Interviewer: The target is the actinomycete sporulation protein SsgA: MESIRTAERELPVRLVLSFAASVSVPMRLHYAAHDPYAVRATFSPLGRQGTVEWVFSREVLAEGMTAHAGHGDIRVWPGVGAARDVLYIALSSPAGSALIEASLQDVRLFLDESQSVVPLGGESRQFDLDTEVAHLLAGG

The starting binder is a nanobody: QLQLVESGGGLVQAGGSLRLSCTASGSWLSMGWFRQGPGKEREFVAYIRSSDGSTYYADSVKGRFTISRDNAKNTLYLQMNSLKSEDTAVYYCAARSSGYRGASVWGKGTRVTVSS

A model of the two together, with the target as the first chain:
């Protein structure tokens, strides 16, 4: 029996458009053992023809479940009070900024599934220098 | 958006030392140094992982080069000792950014020339 090498979960999130307006969109989270430090978030706001992908640290996502984490392009923090079941994800790019509201429980389930693939803290056992170098070169 | 700025390149005699710096303007998943010698393809030199600070080196530089970082300054260093003529190259800092598409970001490079 081969080991499970990926974890994936699709969940609805709210994209905050303005102070008073938001829209629900599907977000797919993806984790793979061959890239053990990263999480991919894919959004399909225009159906199957338009997808937007973001990549960020699994550790930042996990830390953001309980405290304000990240800086720059990606910030993650939990809601408080009436919003304690919400996880906030702020995304920035040259094209603009976005605020995502996700179910904290749904993201926790994804993180738990990802730990079945590679435990947090065990990522170095999956590390492949050639793969990491290829990631850097491919974007260049 | 992440930007990388290298400094510290120059002319140095064989056997000498040089320290390169790379300052990053934002968050990154991994960072490293690459180089491109005359007429050669860009090659890996050294790598440091953001999460645990583990370091890795190309065989050609092991024992001579040391990668390190200063998290407070968001700056990556490459200490190059016992330089050889074959170390002559443009040295690039590169990072895998967190963010849109997770793109690789590259500095403009800093030239190191090792003379006999």
């Amino acid at each position: 029996m081969e080991s499970i090498r990926t974890a994936e979960r699709e969940l609805p999130v709210r994209l905050v458009l303005s102070f008073a307006a938001s829209v629900s969109v599907p977000m797919r989270l993806h984790y793979a053992a061959h890239d053990p430090y990263a999480v991919r978030a894919t959004f399909s706001p225009l159906g199957r023809q338009g997808t937007v992908e973001w990549v960020f640290s699994r550790e930042v996502l996990a830390e953001g479940m309980t405290a304000h984490a990240g800086h720059g392009d990606i910030r993650v923090w939990p809601g408080v009070g009436a919003a304690r079941d919400v996880l906030y994800i702020a995304l920035s790019s040259p094209a603009g900024s976005a605020l995502i509201e996700a179910s904290l429980q749904d993201v926790r389930l994804f993180l738990d599934e990802s730990q079945s693939v590679v435990p947090l803290g065990g990522e170095s056992r999956q590390f492949d220098l050639d793969t990491e170098v290829a990631h850097l070169l491919a974007g260049g | 958006q992440l930007q990388l700025v290298e400094s510290g390149g120059g002319l140095v005699q064989a056997g000498g030392s040089l320290r390169l710096s790379c300052t990053a303007s934002g968050s990154w998943l991994s960072m490293g140094w690459f180089r491109q010698g005359p007429g050669k393809e860009r090659e890996f030199v050294a790598y440091i992982r953001s999460s645990d600070g583990s370091t890795y080196y190309a065989d050609s530089v092991k024992g001579r080069f040391t990668i390190s970082r200063d998290n407070a300054k968001n700056t990556l260093y490459l200490q190059m000792n016992s330089l050889k003529s074959e170390d002559t190259a443009v040295y690039y800092c590169a990072a895998r950014s967190s963010g849109y598409r997770g793109a690789s970001v590259w500095g403009k490079g800093t030239r190191v020339t090792v003379s006999s």

Where do they meet?

Designer: With each chain numbered sequentially, rather than by an antibody scheme, binder F34, F44, Y47, Y56 and W106 cover the largely helical target stretch from F127 to G140. Binder G99 and R101 pair backbone to backbone with target strand residues V55 and E53. All structures and binding outcomes here are computed rather than measured.

Interviewer: How do G99N and G102W affect the favourability of binding?

Designer: Predicted favourability drops sharply. Binder G99 bonds to target V55 and binder G102 grazes it, but the variant has no reliable placement. The loop may need glycine's small size or flexibility at either position.

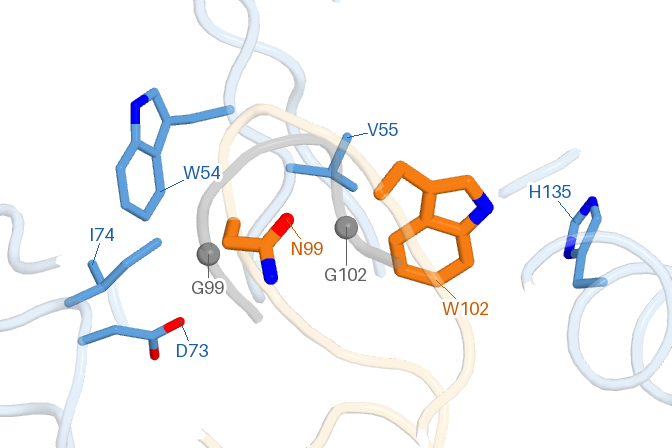
G99N and G102W near target W54 and V55, with old side chains gray, new ones orange and target residues blue. Dashes in these pictures mark polar contacts in a single prediction; the text goes by what most predictions agree on, which may be fewer bonds.

Interviewer: Would A103W make the complex more or less stable?

Designer: Less stable, as modelled. The alanine has no lasting target contact and the variant's position is uncertain, so contacts don't explain the loss.

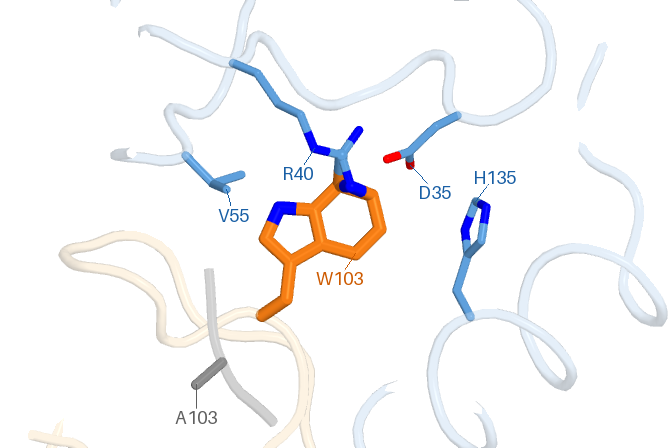
A103W with target D35, R40, V55 and H135.

Interviewer: Is S104A beneficial for engaging the target?

Designer: No, it is predicted to be inconsequential. Alanine still rests against target L136 and G139, and serine's hydrogen bonds to the backbone of target H135 and L136 appear dispensable.

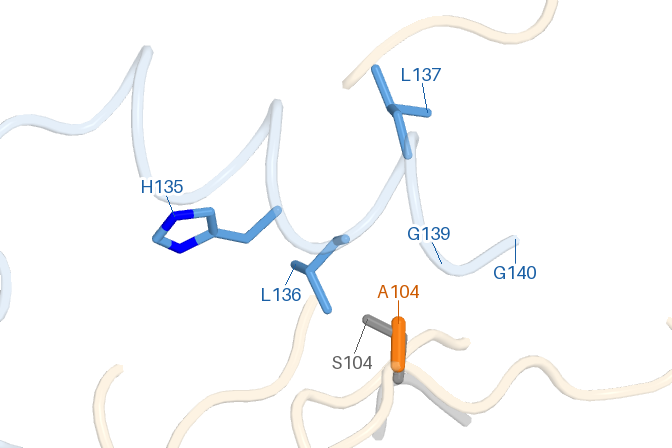
S104A beside target H135, L136 and G139.

Interviewer: What do R49T and Y100N do to binding?

Designer: It becomes more favourable in the prediction, and this design becomes the parent sequence. Threonine keeps arginine's hydrogen bond to target Y37 and its packing against Y37 and F127. Asparagine retains tyrosine's contact with target W54 but loses V52. Binder L29 and S51 gain contacts with target A38 and E59, respectively. Smaller side chains may let the loops settle, though neither substitution can be credited alone.

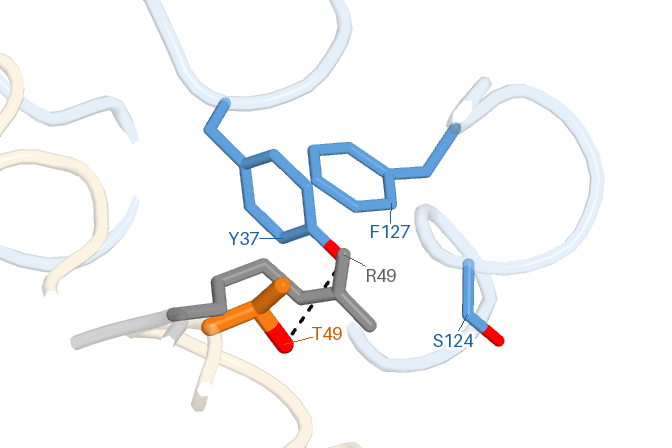
R49T with target Y37, S124 and F127.

Interviewer: With D52G and S54R, is the complex more or less stable?

Designer: About equally stable, by prediction. Hydrogen bonds to target Y37 and S124 disappear, and the arginine only brushes those residues. Glycine may compensate by removing a negative charge near target E123 and bonding through its backbone to target E59.

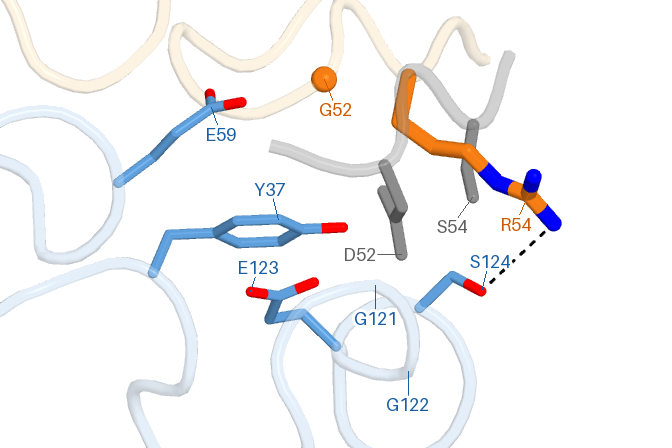
D52G and S54R near target Y37, E59, E123 and S124.

Interviewer: Do S51F and S98L help engagement?

Designer: No, they are predicted to be very detrimental. Binder S51 touches target E59 and hydrogen-bonds to E123, while binder S98 skims target V55 to S57 and I74. With both enlarged, no convincing arrangement emerges, perhaps through crowding or the lost hydrogen bond.

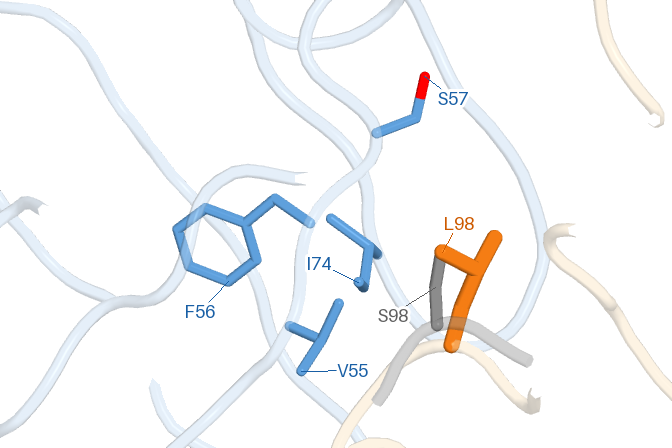
S98L with target V55, F56, S57 and I74.

Interviewer: How does binding respond to Y47E?

Designer: Its computed favourability falls steeply. The tyrosine lies against target F127, L129 and L136 and hydrogen-bonds to E132, whereas the variant cannot be placed reliably. Glutamate probably leaves that hydrophobic patch poorly covered and repels E132.

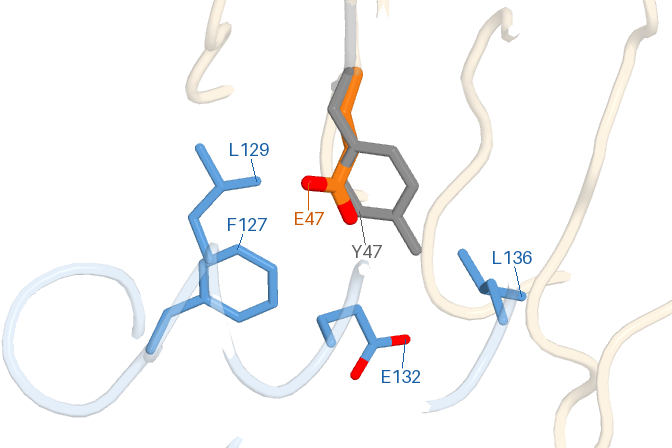
Y47E laid onto the earlier design's pose, with target F127, L129, E132 and L136.

Interviewer: Would S50F change the stability of the complex?

Designer: Expected stability is about the same. Serine has only glancing contacts, while phenylalanine reaches target V60 and H71, and binder S51 gains a hydrogen bond to target S57. Packing lost at binder L29, N74 and N100 may offset that.

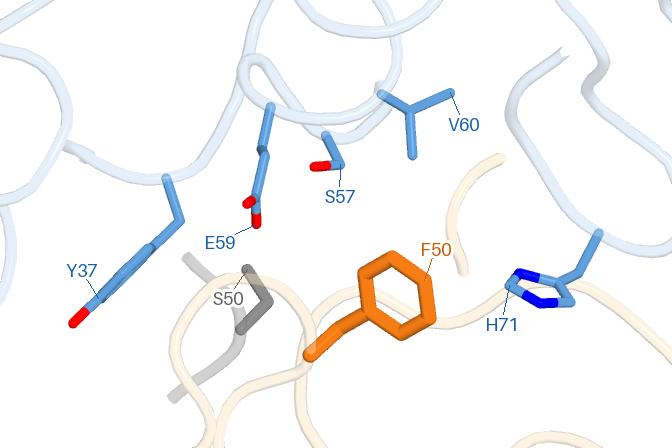
S50F near target S57, V60 and H71.

Interviewer: Can T49M and S51K be regarded as beneficial?

Designer: No, they are modelled as detrimental. Methionine keeps the packing against target Y37 and F127, and lysine touches target Y37 and E59, but the hydrogen bonds to target Y37 and E123 go. Small polar residues may fit better, though the two effects cannot be separated.

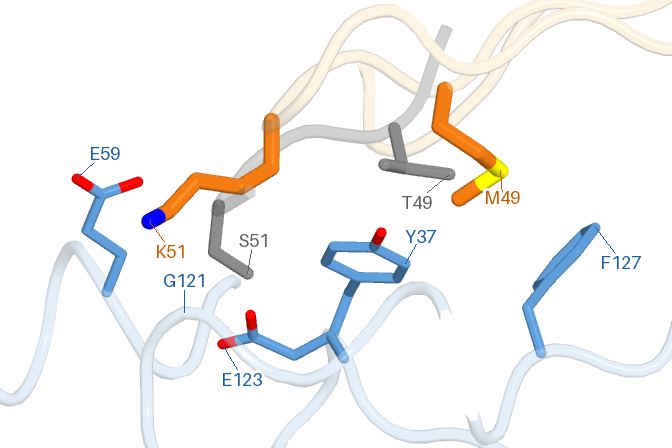
T49M and S51K with target Y37, E59, E123 and F127.

Interviewer: What happens to favourability with W28L and L29S?

Designer: It is predicted to go down. Binder W28 grazes target S57 and binder L29 sits against target A38 and S57, but neither replacement holds a contact. Losing leucine's packing is a plausible cause, although the tryptophan could also support the loop.

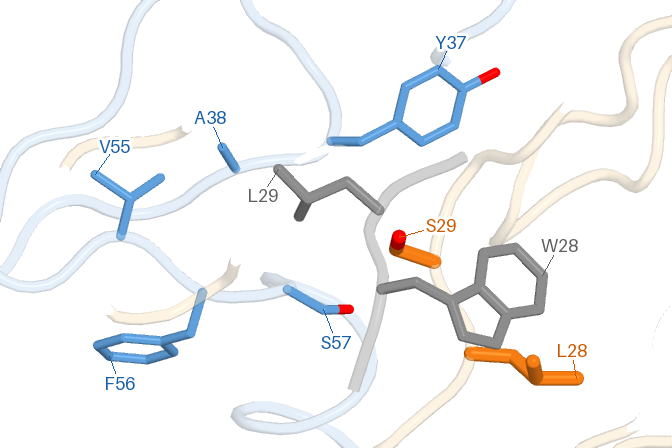
W28L and L29S near target A38, F56 and S57.

Interviewer: If R101Y goes in, is the complex more or less stable?

Designer: About equally stable in the model. Both residues make the same backbone hydrogen bond with target E53, which may be why the side chain matters little.

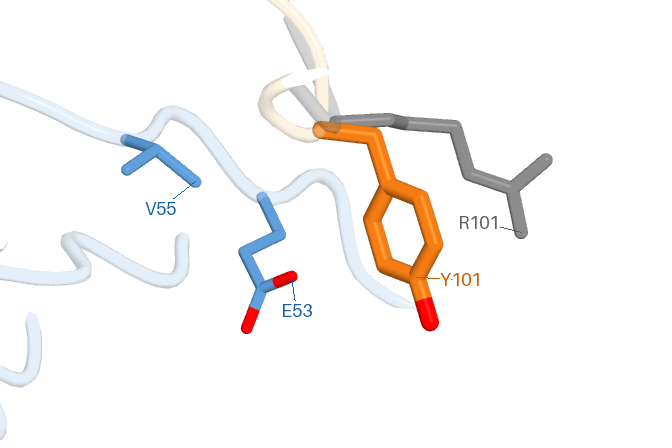
R101Y beside target E53 and V55.

Interviewer: Are S51F and S98F good for engagement?

Designer: No, predicted binding is far worse. The serine at 51 bonds to target E123 and the one at 98 lightly meets the target strand, but the variant finds no dependable binding position. Either ring could be too bulky.

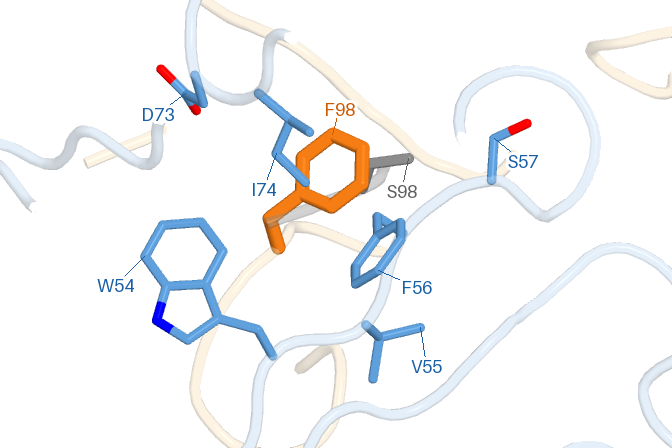
S98F with target V55, F56, S57 and I74.

Interviewer: How is favourability affected by S50W?

Designer: It rises greatly in the prediction, and this design becomes the parent sequence. Where serine only skims target Y37, S57 and E59, tryptophan lies against target H71, and binder S51 gains a hydrogen bond to target S57. The broader ring may suit the histidine, but phenylalanine gives both contacts without benefit, so contacts don't fully explain the gain.

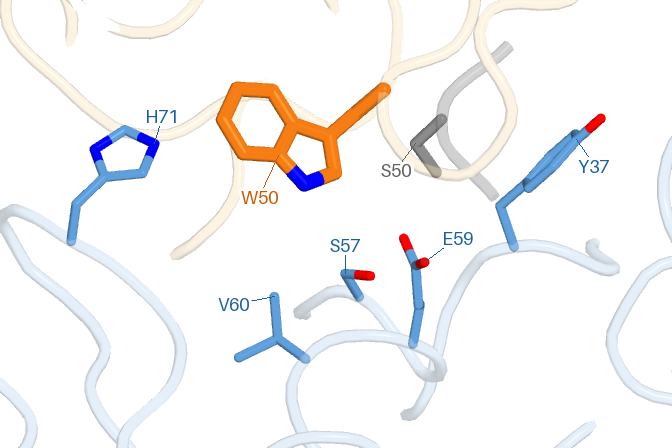
S50W near target S57, V60 and H71.

Interviewer: Would the complex be more or less stable with S51V?

Designer: Less stable, as computed. Valine preserves the packing against target Y37 and E59 but lacks the hydroxyl that bonds to target S57, suggesting that bond is useful. Binder L29 also loses contact with target F56.

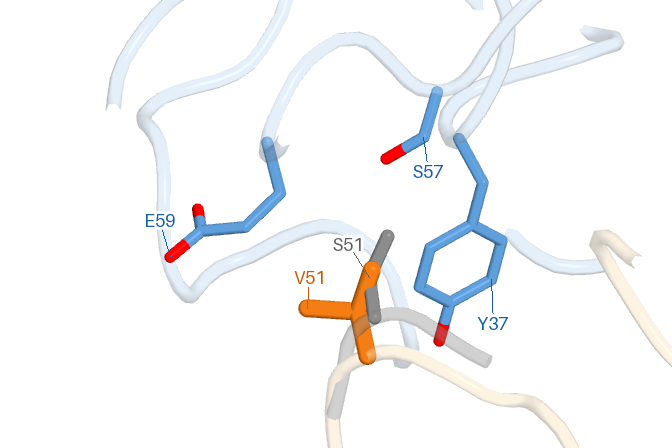
S51V with target Y37, S57 and E59.

Interviewer: Does S104A benefit this parent sequence?

Designer: No, its predicted effect is again negligible. Serine and alanine both touch target L136, so the hydroxyl seems unnecessary.

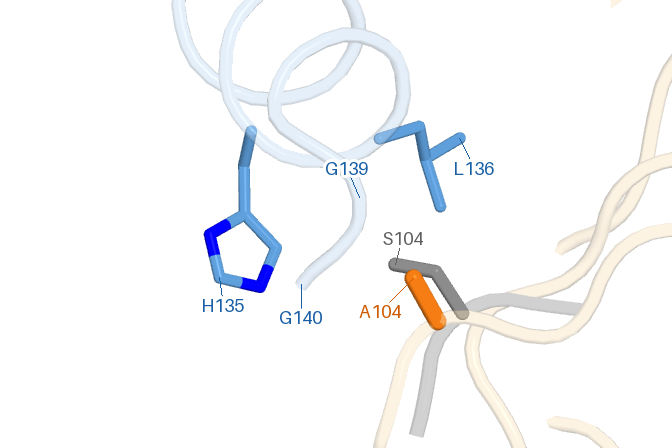
S104A near target H135, L136 and G139.

Interviewer: Which way do S27D and S51G move favourability?

Designer: Far down, by prediction. Binder S27 hydrogen-bonds to target D73 and the H71 backbone. Aspartate bonds to the target backbone from G72 to I74, but brings its negative charge close to D73. Glycine loses the bond to target S57 and most of serine's packing. Either change could be responsible, and a new salt bridge from binder R96 to target E132 does not make up the loss.

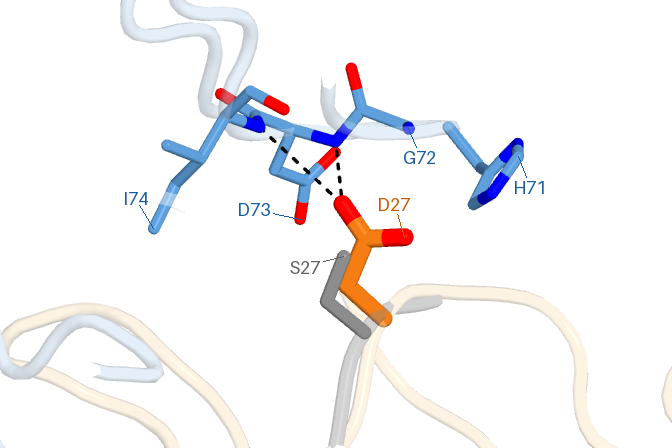
S27D with target H71, G72, D73 and I74.

Interviewer: In this parent sequence, does A103W make the complex more or less stable?

Designer: Modelled stability is about equal. Unlike alanine, tryptophan reaches target G140, but binder S27 and R101 lose their bonds to the backbone of target H71 and E53. Given the earlier loss, its effect seems to depend on the surrounding sequence.

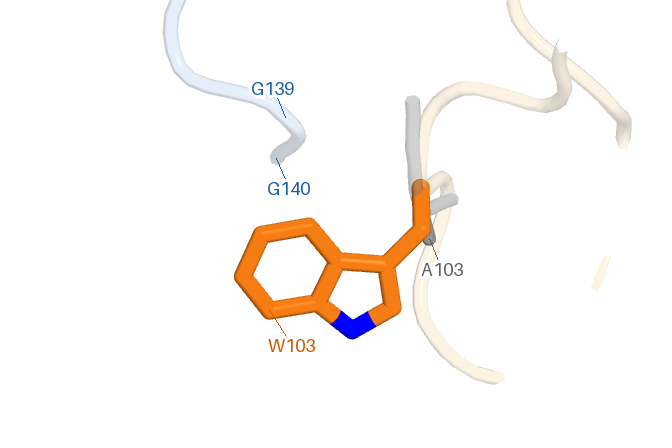
A103W beside target G139 and G140.

Interviewer: Is combining S51V with A103W beneficial?

Designer: No, it is predicted to be detrimental. Tryptophan now meets target R40 and H135, and binder R96 pairs with target E132, but hydrogen bonds to target S57 and H71 are lost. The outcome resembles S51V alone, which points to the valine.

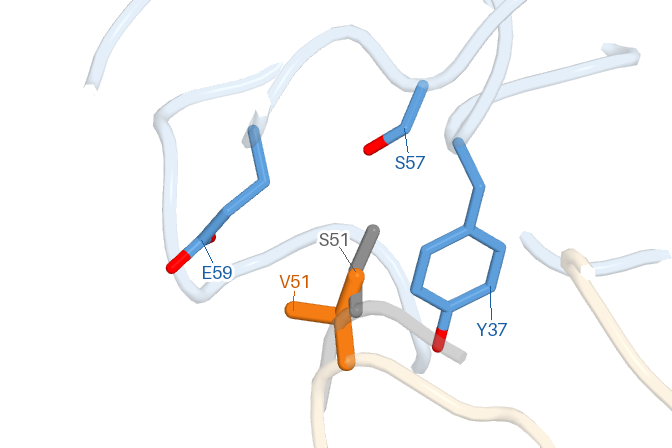
S51V beside target Y37, S57 and E59.

Interviewer: Which design is best overall?

Designer: The one carrying R49T, S50W and Y100N. Its predicted binding is far better than the starting design's, with moderate confidence in the interface: QLQLVESGGGLVQAGGSLRLSCTASGSWLSMGWFRQGPGKEREFVAYITWSDGSTYYADSVKGRFTISRDNAKNTLYLQMNSLKSEDTAVYYCAARSSGNRGASVWGKGTRVTVSS

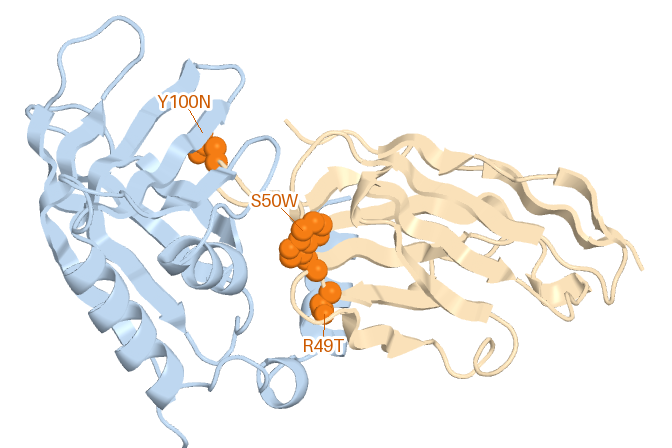
The final complex, with the target pale blue, the binder pale orange and the side chains changed by R49T, S50W and Y100N as orange spheres.

Interviewer: What does this target want from a binder?

Designer: The predictions favour aromatic cover for target F127, L129, V133, L136 and L137. Binder F34, F44, Y47, Y56 and W106 supply it, although only Y47 is tested by substitution. They also favour tryptophan at binder 50 against target H71, serine at 51 bonding to target S57, and binder T49 and N100 taken together. The binder's backbone pairs with the target strand at G99 and R101, with tyrosine tolerated at 101, as is alanine at 104.

They disfavour glutamate at binder 47 and valine at 51. On evidence from paired substitutions only, they also argue against bulk at binder 51 or 98, aspartate at 27, replacing W28 and L29, and giving up the glycines at 99 and 102.